A tryptophan on a helix of the target, a bacterial DUF960 domain-containing protein, lies beside a strand whose backbone is open to pairing. A 77-residue minibinder pairs with that strand and reaches across the neighbouring helical surface. All structures and binding outcomes here are computed predictions, not measurements.

Target sequence: MFDKSNRYMTKGIQQEIPLELQLFMWNCIDKLKEQENKVDYLQVFEITEHRADDIFYQIIEHSQEVPEYNKTYKVCSKKVVNAKVFVIDDETHSTMLLAQEY

Starting binder: NPLRRLSRAEMRAILREVARLAAEQKRRPRSGRYVSLTEVLREVYRKFGITNRDVNDGMRRHSSLFGDSAAFREVRA

A model of the two together, with the target as the first chain:
């Protein structure tokens, strides 16, 4: 599941999500695959902006339902994005898309 | 082959080329709505003589490149 050989993104992802965040999210899935024998075919990323001490940064929450998994990451960035992102495996391809594109 | 340890400048050039090729990708057999990240990365890897392993290592070592000042850190809930 989520083989590197067949990874796609929508135009919405290309336009709205910085490339470095896209690559980071794919790496999160790869790390989960290394830790688990089984990954859910639906991976969920919640990207939110936060402020602390005059610094804007992003919180990225990676989750799946079965088996239950949740990890949260902090990224300091000048350009902040708020988005819900899905990565879906359909047995032959995997696609990153915005939740509103589902 | 041995790991090619990408410099900061090399990593920036690689990421720029990934973005450029993704933006230039016009057609998919399924629709014009999708970009094949795999095909883009394959072409970049060929052009720069690198592997996915080299890029992943570069991303890890040069995490400050992401968002110009971004640092990826795990935060435990």
């Amino acid at each position: 599941m989520f083989d590197k050989s067949n990874r796609y993104m929508t135009k919405g992802i290309q336009q709205e999500i910085p490339l470095e965040l896209q690559l980071f999210m794919w790496n999160c899935i790869d790390k989960l695959k290394e830790q688990e024998n089984k990954v859910d075919y639906l991976q969920v990323f919640e990207i939110t902006e936060h402020r602390a001490d005059d610094i804007f940064y992003q919180i990225i929450e990676h989750s799946q339902e079965v088996p239950e998994y949740n990890k949260t990451y902090k990224v300091c960035s000048k350009k902040v994005v708020n988005a819900k992102v899905f990565v879906i495996d359909d047995e032959t391809h995997s696609t990153m898309l915005l939740a509103q594109e589902y | 082959n041995p790991l090619r340890r990408l410099s900061r400048a090399e990593m920036r050039a690689i990421l720029r080329e990934v973005a450029r090729l993704a933006a230039e990708q016009k057609r998919r057999p399924r629709s014009g709505r999708y970009v094949s990240l795999t095909e883009v990365l394959r072409e970049v890897y060929r052009k720069f003589g690198i592997t996915n392993r080299d890029v992943n290592d570069g991303m890890r070592r040069h995490s400050s490149l992401f968002g110009d000042s971004a640092a990826f850190r795990e935060v435990r809930a």

Each trial makes substitutions in the reference, the best binder so far, beginning with this one.

## Trial 1: position 26

The binder carrying K to A at position 26 is predicted to far outperform the reference, and replaces it. In the first helix, lysine makes no steady contact, whereas alanine rests against target Q14 and hydrogen-bonds through its backbone to target K11. The small side chain probably lets the helix settle closer.

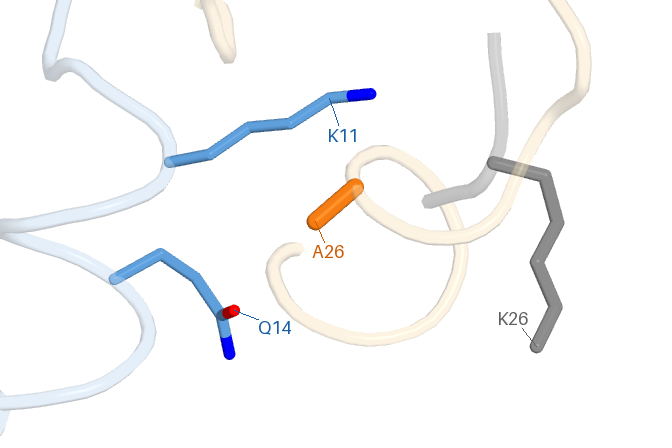
K to A at position 26 near target K11 and Q14 (blue), with the old side chain (gray) overlaid on the pose of the new (orange). Only one of the repeated predictions is pictured each time, with dashes for its possible hydrogen bonds; the text counts only contacts that most of the models share.

## Trial 2: positions 37 and 71

L to F at position 37 and A to L at position 71 likely give a poorer binder. In the second helix, phenylalanine keeps leucine's contacts with target R7, M9 and the tryptophan, W26, and adds L23. Binder L71 newly meets target C76. The ring may crowd its site, but either substitution could be responsible.

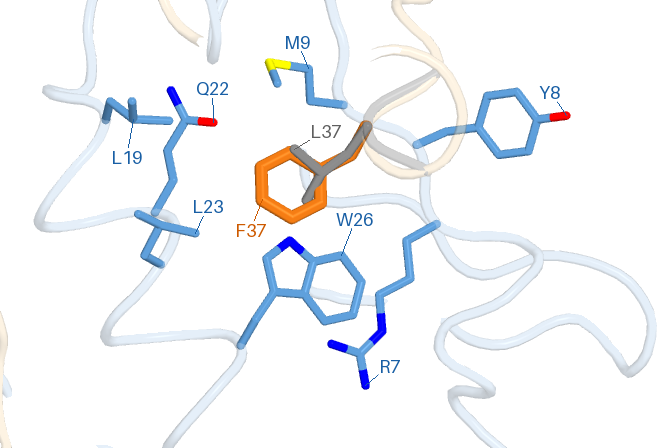
L to F at position 37, among target R7, M9, L23 and W26.

## Trial 3: position 34

After Y to L at position 34, modelled binding moves neither up nor down. This strand residue keeps target T10 and trades T95 for Y8, suggesting that another hydrophobic side chain can serve here.

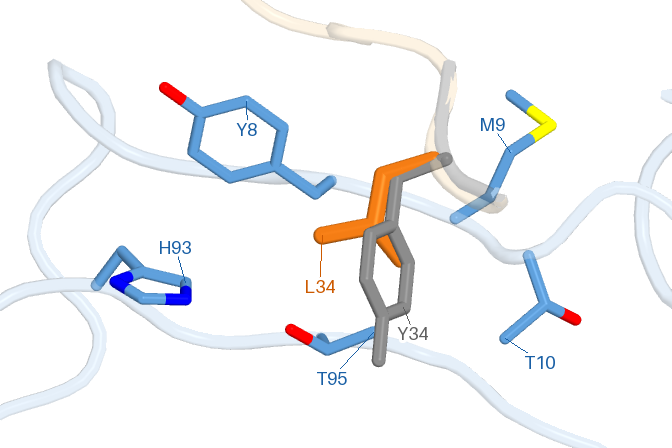
Y to L at position 34, beside target Y8, T10 and T95.

## Trial 4: position 52

With N to Y at position 52, the binder matches the reference in predicted binding. Asparagine, in the third helix, only grazes target K4. Tyrosine lies against it, but covering a flexible lysine apparently earns little.

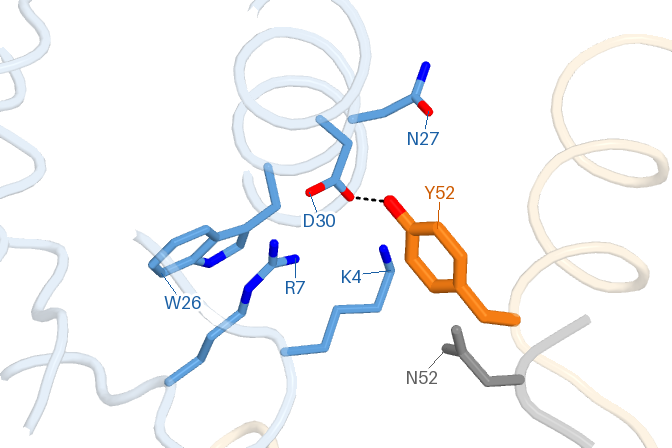
N to Y at position 52, near target K4, R7 and W26.

## Trial 5: positions 22 and 23

A to F at position 22 and A to N at position 23 are expected to weaken binding. Both first-helix alanines make only faint contact. F22 now lies against target M9, Q14 and L19, and N23 hydrogen-bonds to Q14. However, binder A19 and A26 lose their packing, so the added bulk may displace the helix.

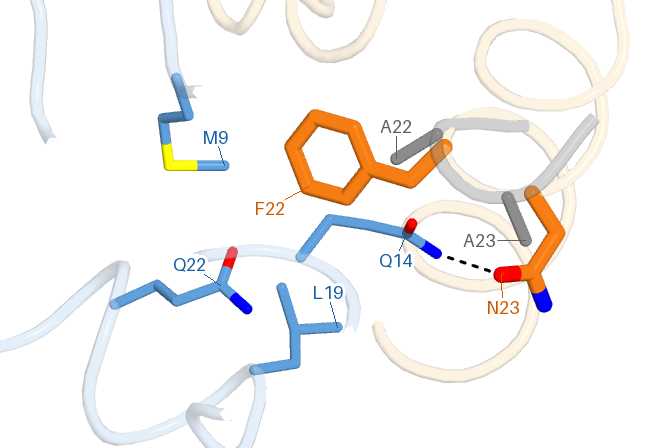
A to F at position 22 and A to N at position 23, facing target M9, Q14 and L19.

## Trial 6: positions 52 and 77

After N to D at position 52 and A to Q at position 77, predicted binding rises, and both enter the reference. Aspartate turns a glancing contact with target K4 into a salt bridge, while terminal position 77 has no steady partner before or after. Charge pairing is the likelier cause, though it is not tested alone.

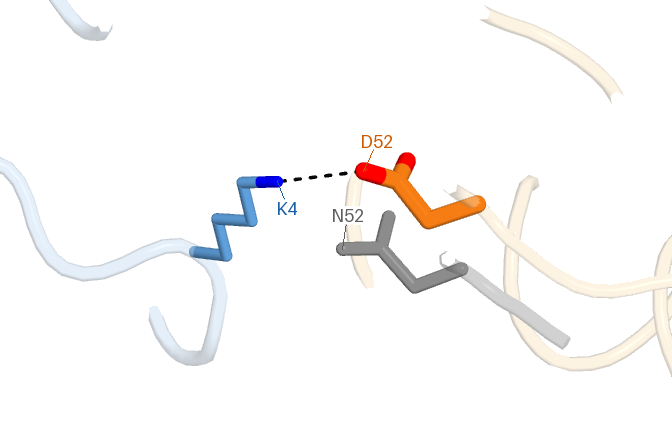
N to D at position 52, beside target K4.

## Trial 7: positions 35 and 74

The binder with V to I at position 35 and E to A at position 74 is computed to match the reference. On the strand, isoleucine keeps target M9 and adds K11 and Q14. In the fourth helix, alanine gives up a salt bridge to target K71 and touches Y73. The effects may cancel, or both may be small.

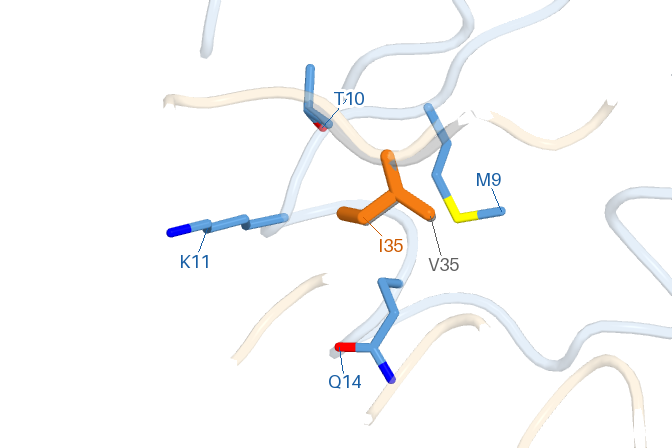
V to I at position 35, with target M9, K11 and Q14.

## Trial 8: positions 32 and 76

G to E at position 32 and R to Q at position 76 leave predicted binding on par with the reference. Binder loop positions 31 to 33 lose hydrogen bonds to target K11, while binder R28 gains one, perhaps compensating. Q76 just brushes target N27, where arginine has no steady contact.

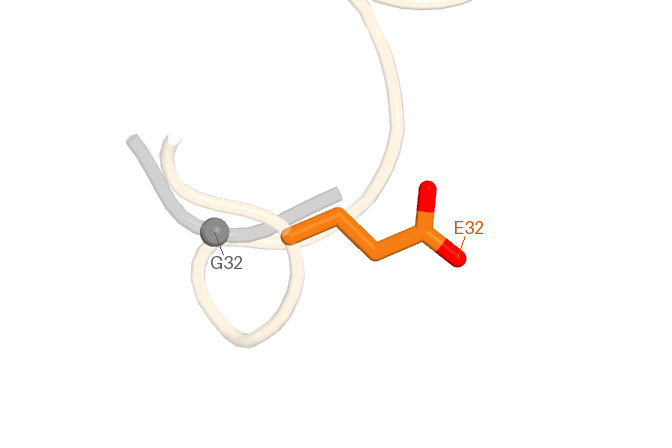
G to E at position 32, with no target residue close enough to draw.

## Trial 9: positions 33 and 37

After R to S at position 33 and L to Y at position 37, modelled binding falls steeply. Serine preserves the backbone bond to target K11. Tyrosine adds hydrogen bonds to target Q22 and W26, but binder T38 loses its bonds to target R7. As with phenylalanine, a ring at 37 may be too large, here disturbing the backbone pairing.

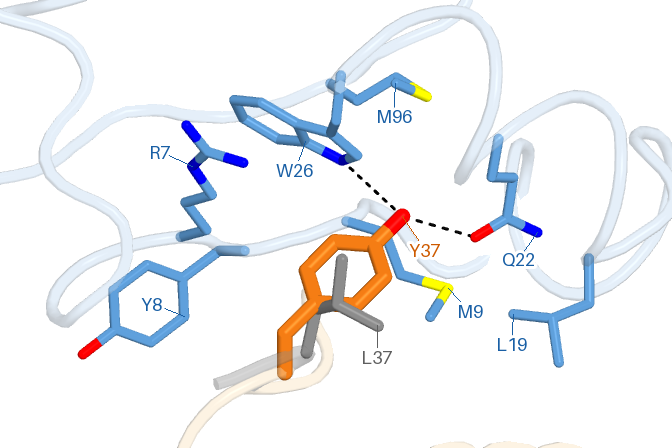
L to Y at position 37, among target R7, M9, Q22 and W26.

## Trial 10: positions 23 and 38

Carrying A to H at position 23 and T to Y at position 38, the binder is predicted to fall far short of the reference. Histidine, like alanine, hardly reaches target Q14. Tyrosine keeps the contact with target S5 and the backbone pairing, but loses threonine's side-chain hydrogen bonds to the backbone of target K4 and R7. That loss plausibly drives the drop.

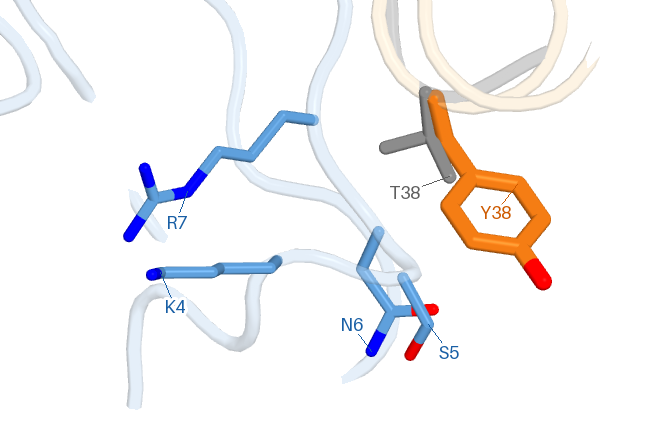
T to Y at position 38, beside target K4, S5, N6 and R7.

## Trial 11: positions 18 and 55

V to L at position 18 and V to F at position 55 give a better predicted binder, which becomes the reference. L18 keeps valine's contact with target L19. In the third helix, F55 reaches target L23, which valine does not, and binder F66 joins it. Fuller cover of these leucines probably helps, though the substitutions' shares are unknown.

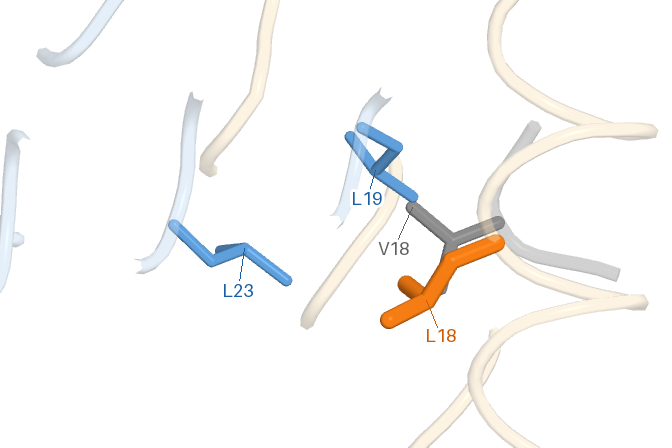
V to L at position 18, near target L19 and L23.

## Trial 12: positions 34 and 73

After Y to F at position 34 and R to A at position 73, computed binding holds level. Phenylalanine retains target T10 and T95, so the hydroxyl seems dispensable. Alanine removes a positive charge near target K31 and K71, without evident benefit.

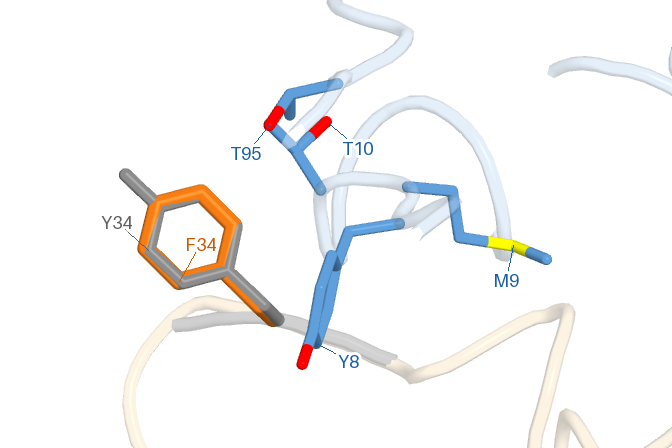
Y to F at position 34, beside target T10 and T95.

## Trial 13: positions 34 and 52

With Y to R at position 34 and D to E at position 52, the binder is predicted to underperform the reference. Arginine hydrogen-bonds to target T95 and meets Y8 but leaves T10, while glutamate keeps the salt bridge to target K4. The pose also shifts, so lost packing on T10 is only one possible cause.

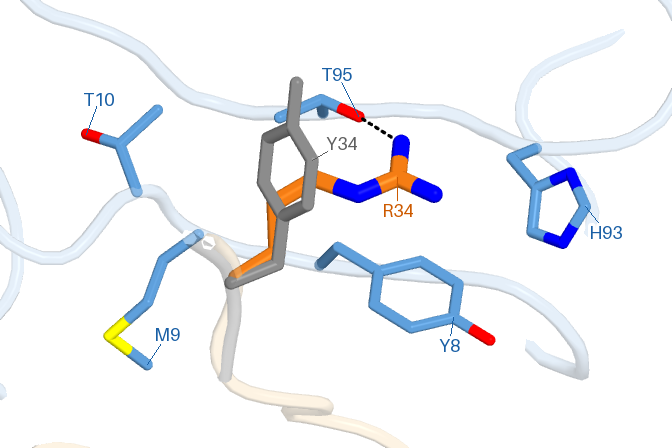
Y to R at position 34, near target Y8, T10 and T95.

## Trial 14: position 76

R to F at position 76 yields a stronger predicted binder and is carried forward. Arginine has no lasting contact, whereas phenylalanine lies across target L23, F24 and N27. The pose shifts, bringing binder A71 onto target F24 and Y73. The ring appears to anchor the binder's tail on this largely hydrophobic patch.

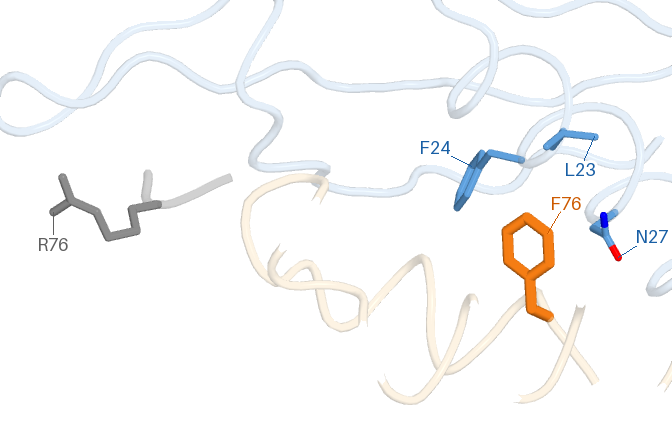
R to F at position 76 by target L23, F24 and N27, with the old binder overlaid on the new pose.

## Trial 15: position 77

After Q to G at position 77, predicted binding stays about the same. Glutamine skims target K31 and E34, and glycine only K31, so this side chain seems to matter little.

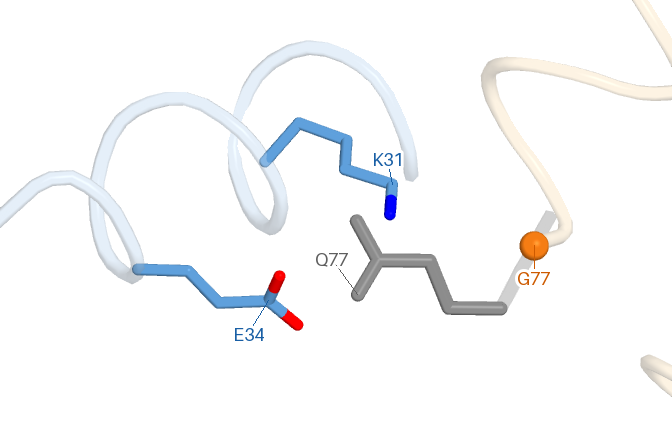
Q to G at position 77, near target K31 and E34.

## Trial 16: position 75

The binder carrying V to Y at position 75 trails the reference in modelled binding. Tyrosine keeps valine's contacts with target F24, N27, C28 and Y73, adds K31, and hydrogen-bonds to K71 and Y73. Binder E74, however, loses its salt bridge to target K71, which may outweigh those gains.

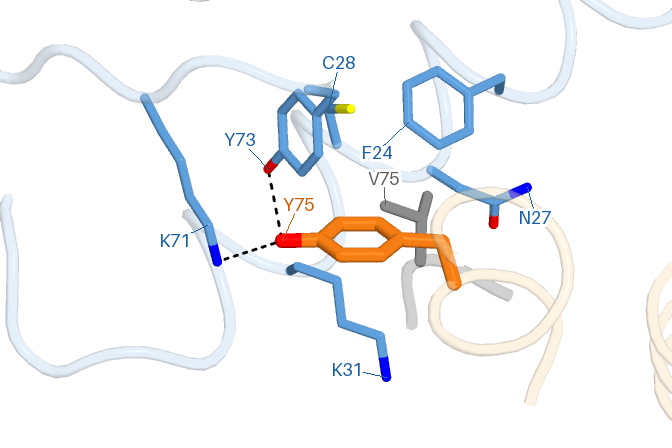
V to Y at position 75, among target F24, C28, K71 and Y73.

## What the predictions favor

The best design comes from trial 14 and is predicted to bind far better than the start. It carries L18, A26, D52, F55, F76 and Q77.

Final binder: NPLRRLSRAEMRAILRELARLAAEQARRPRSGRYVSLTEVLREVYRKFGITDRDFNDGMRRHSSLFGDSAAFREVFQ

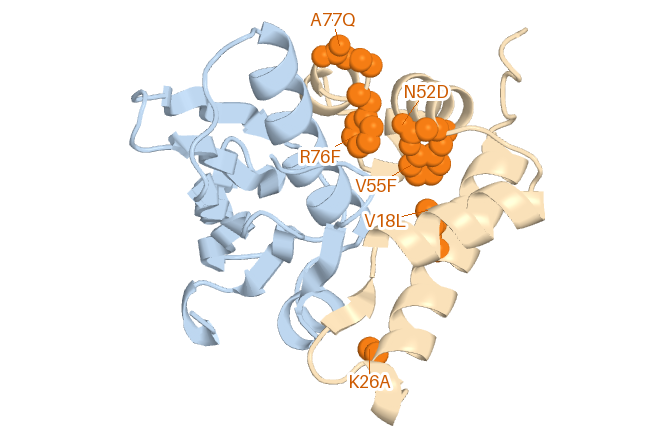
The final complex, with the target pale blue, the binder pale orange and side chains that differ from the start as orange spheres.

The predictions favor backbone pairing of binder positions 33, 35, 37 and 38 with target R7 to K11. Along this stretch they prefer a hydrophobic residue at 34, leucine at 37 against target W26, and a hydrogen-bonding threonine at 38. Nearby, they favor alanine at 26 and, from a paired substitution, aspartate at 52 opposite target K4.

On the target's helix, they favor hydrophobic cover of L19, L23 and F24, supplied by binder L18, F55, F72 and F76, with a compact V75 alongside. Designs with aromatic rings at 22, 37, 38 or 75 fare worse, although only 75 is tested alone. This target appears to reward large hydrophobic side chains where they reach uncovered surface, so avoid bulk where it would displace existing packing, hydrogen bonds or salt bridges.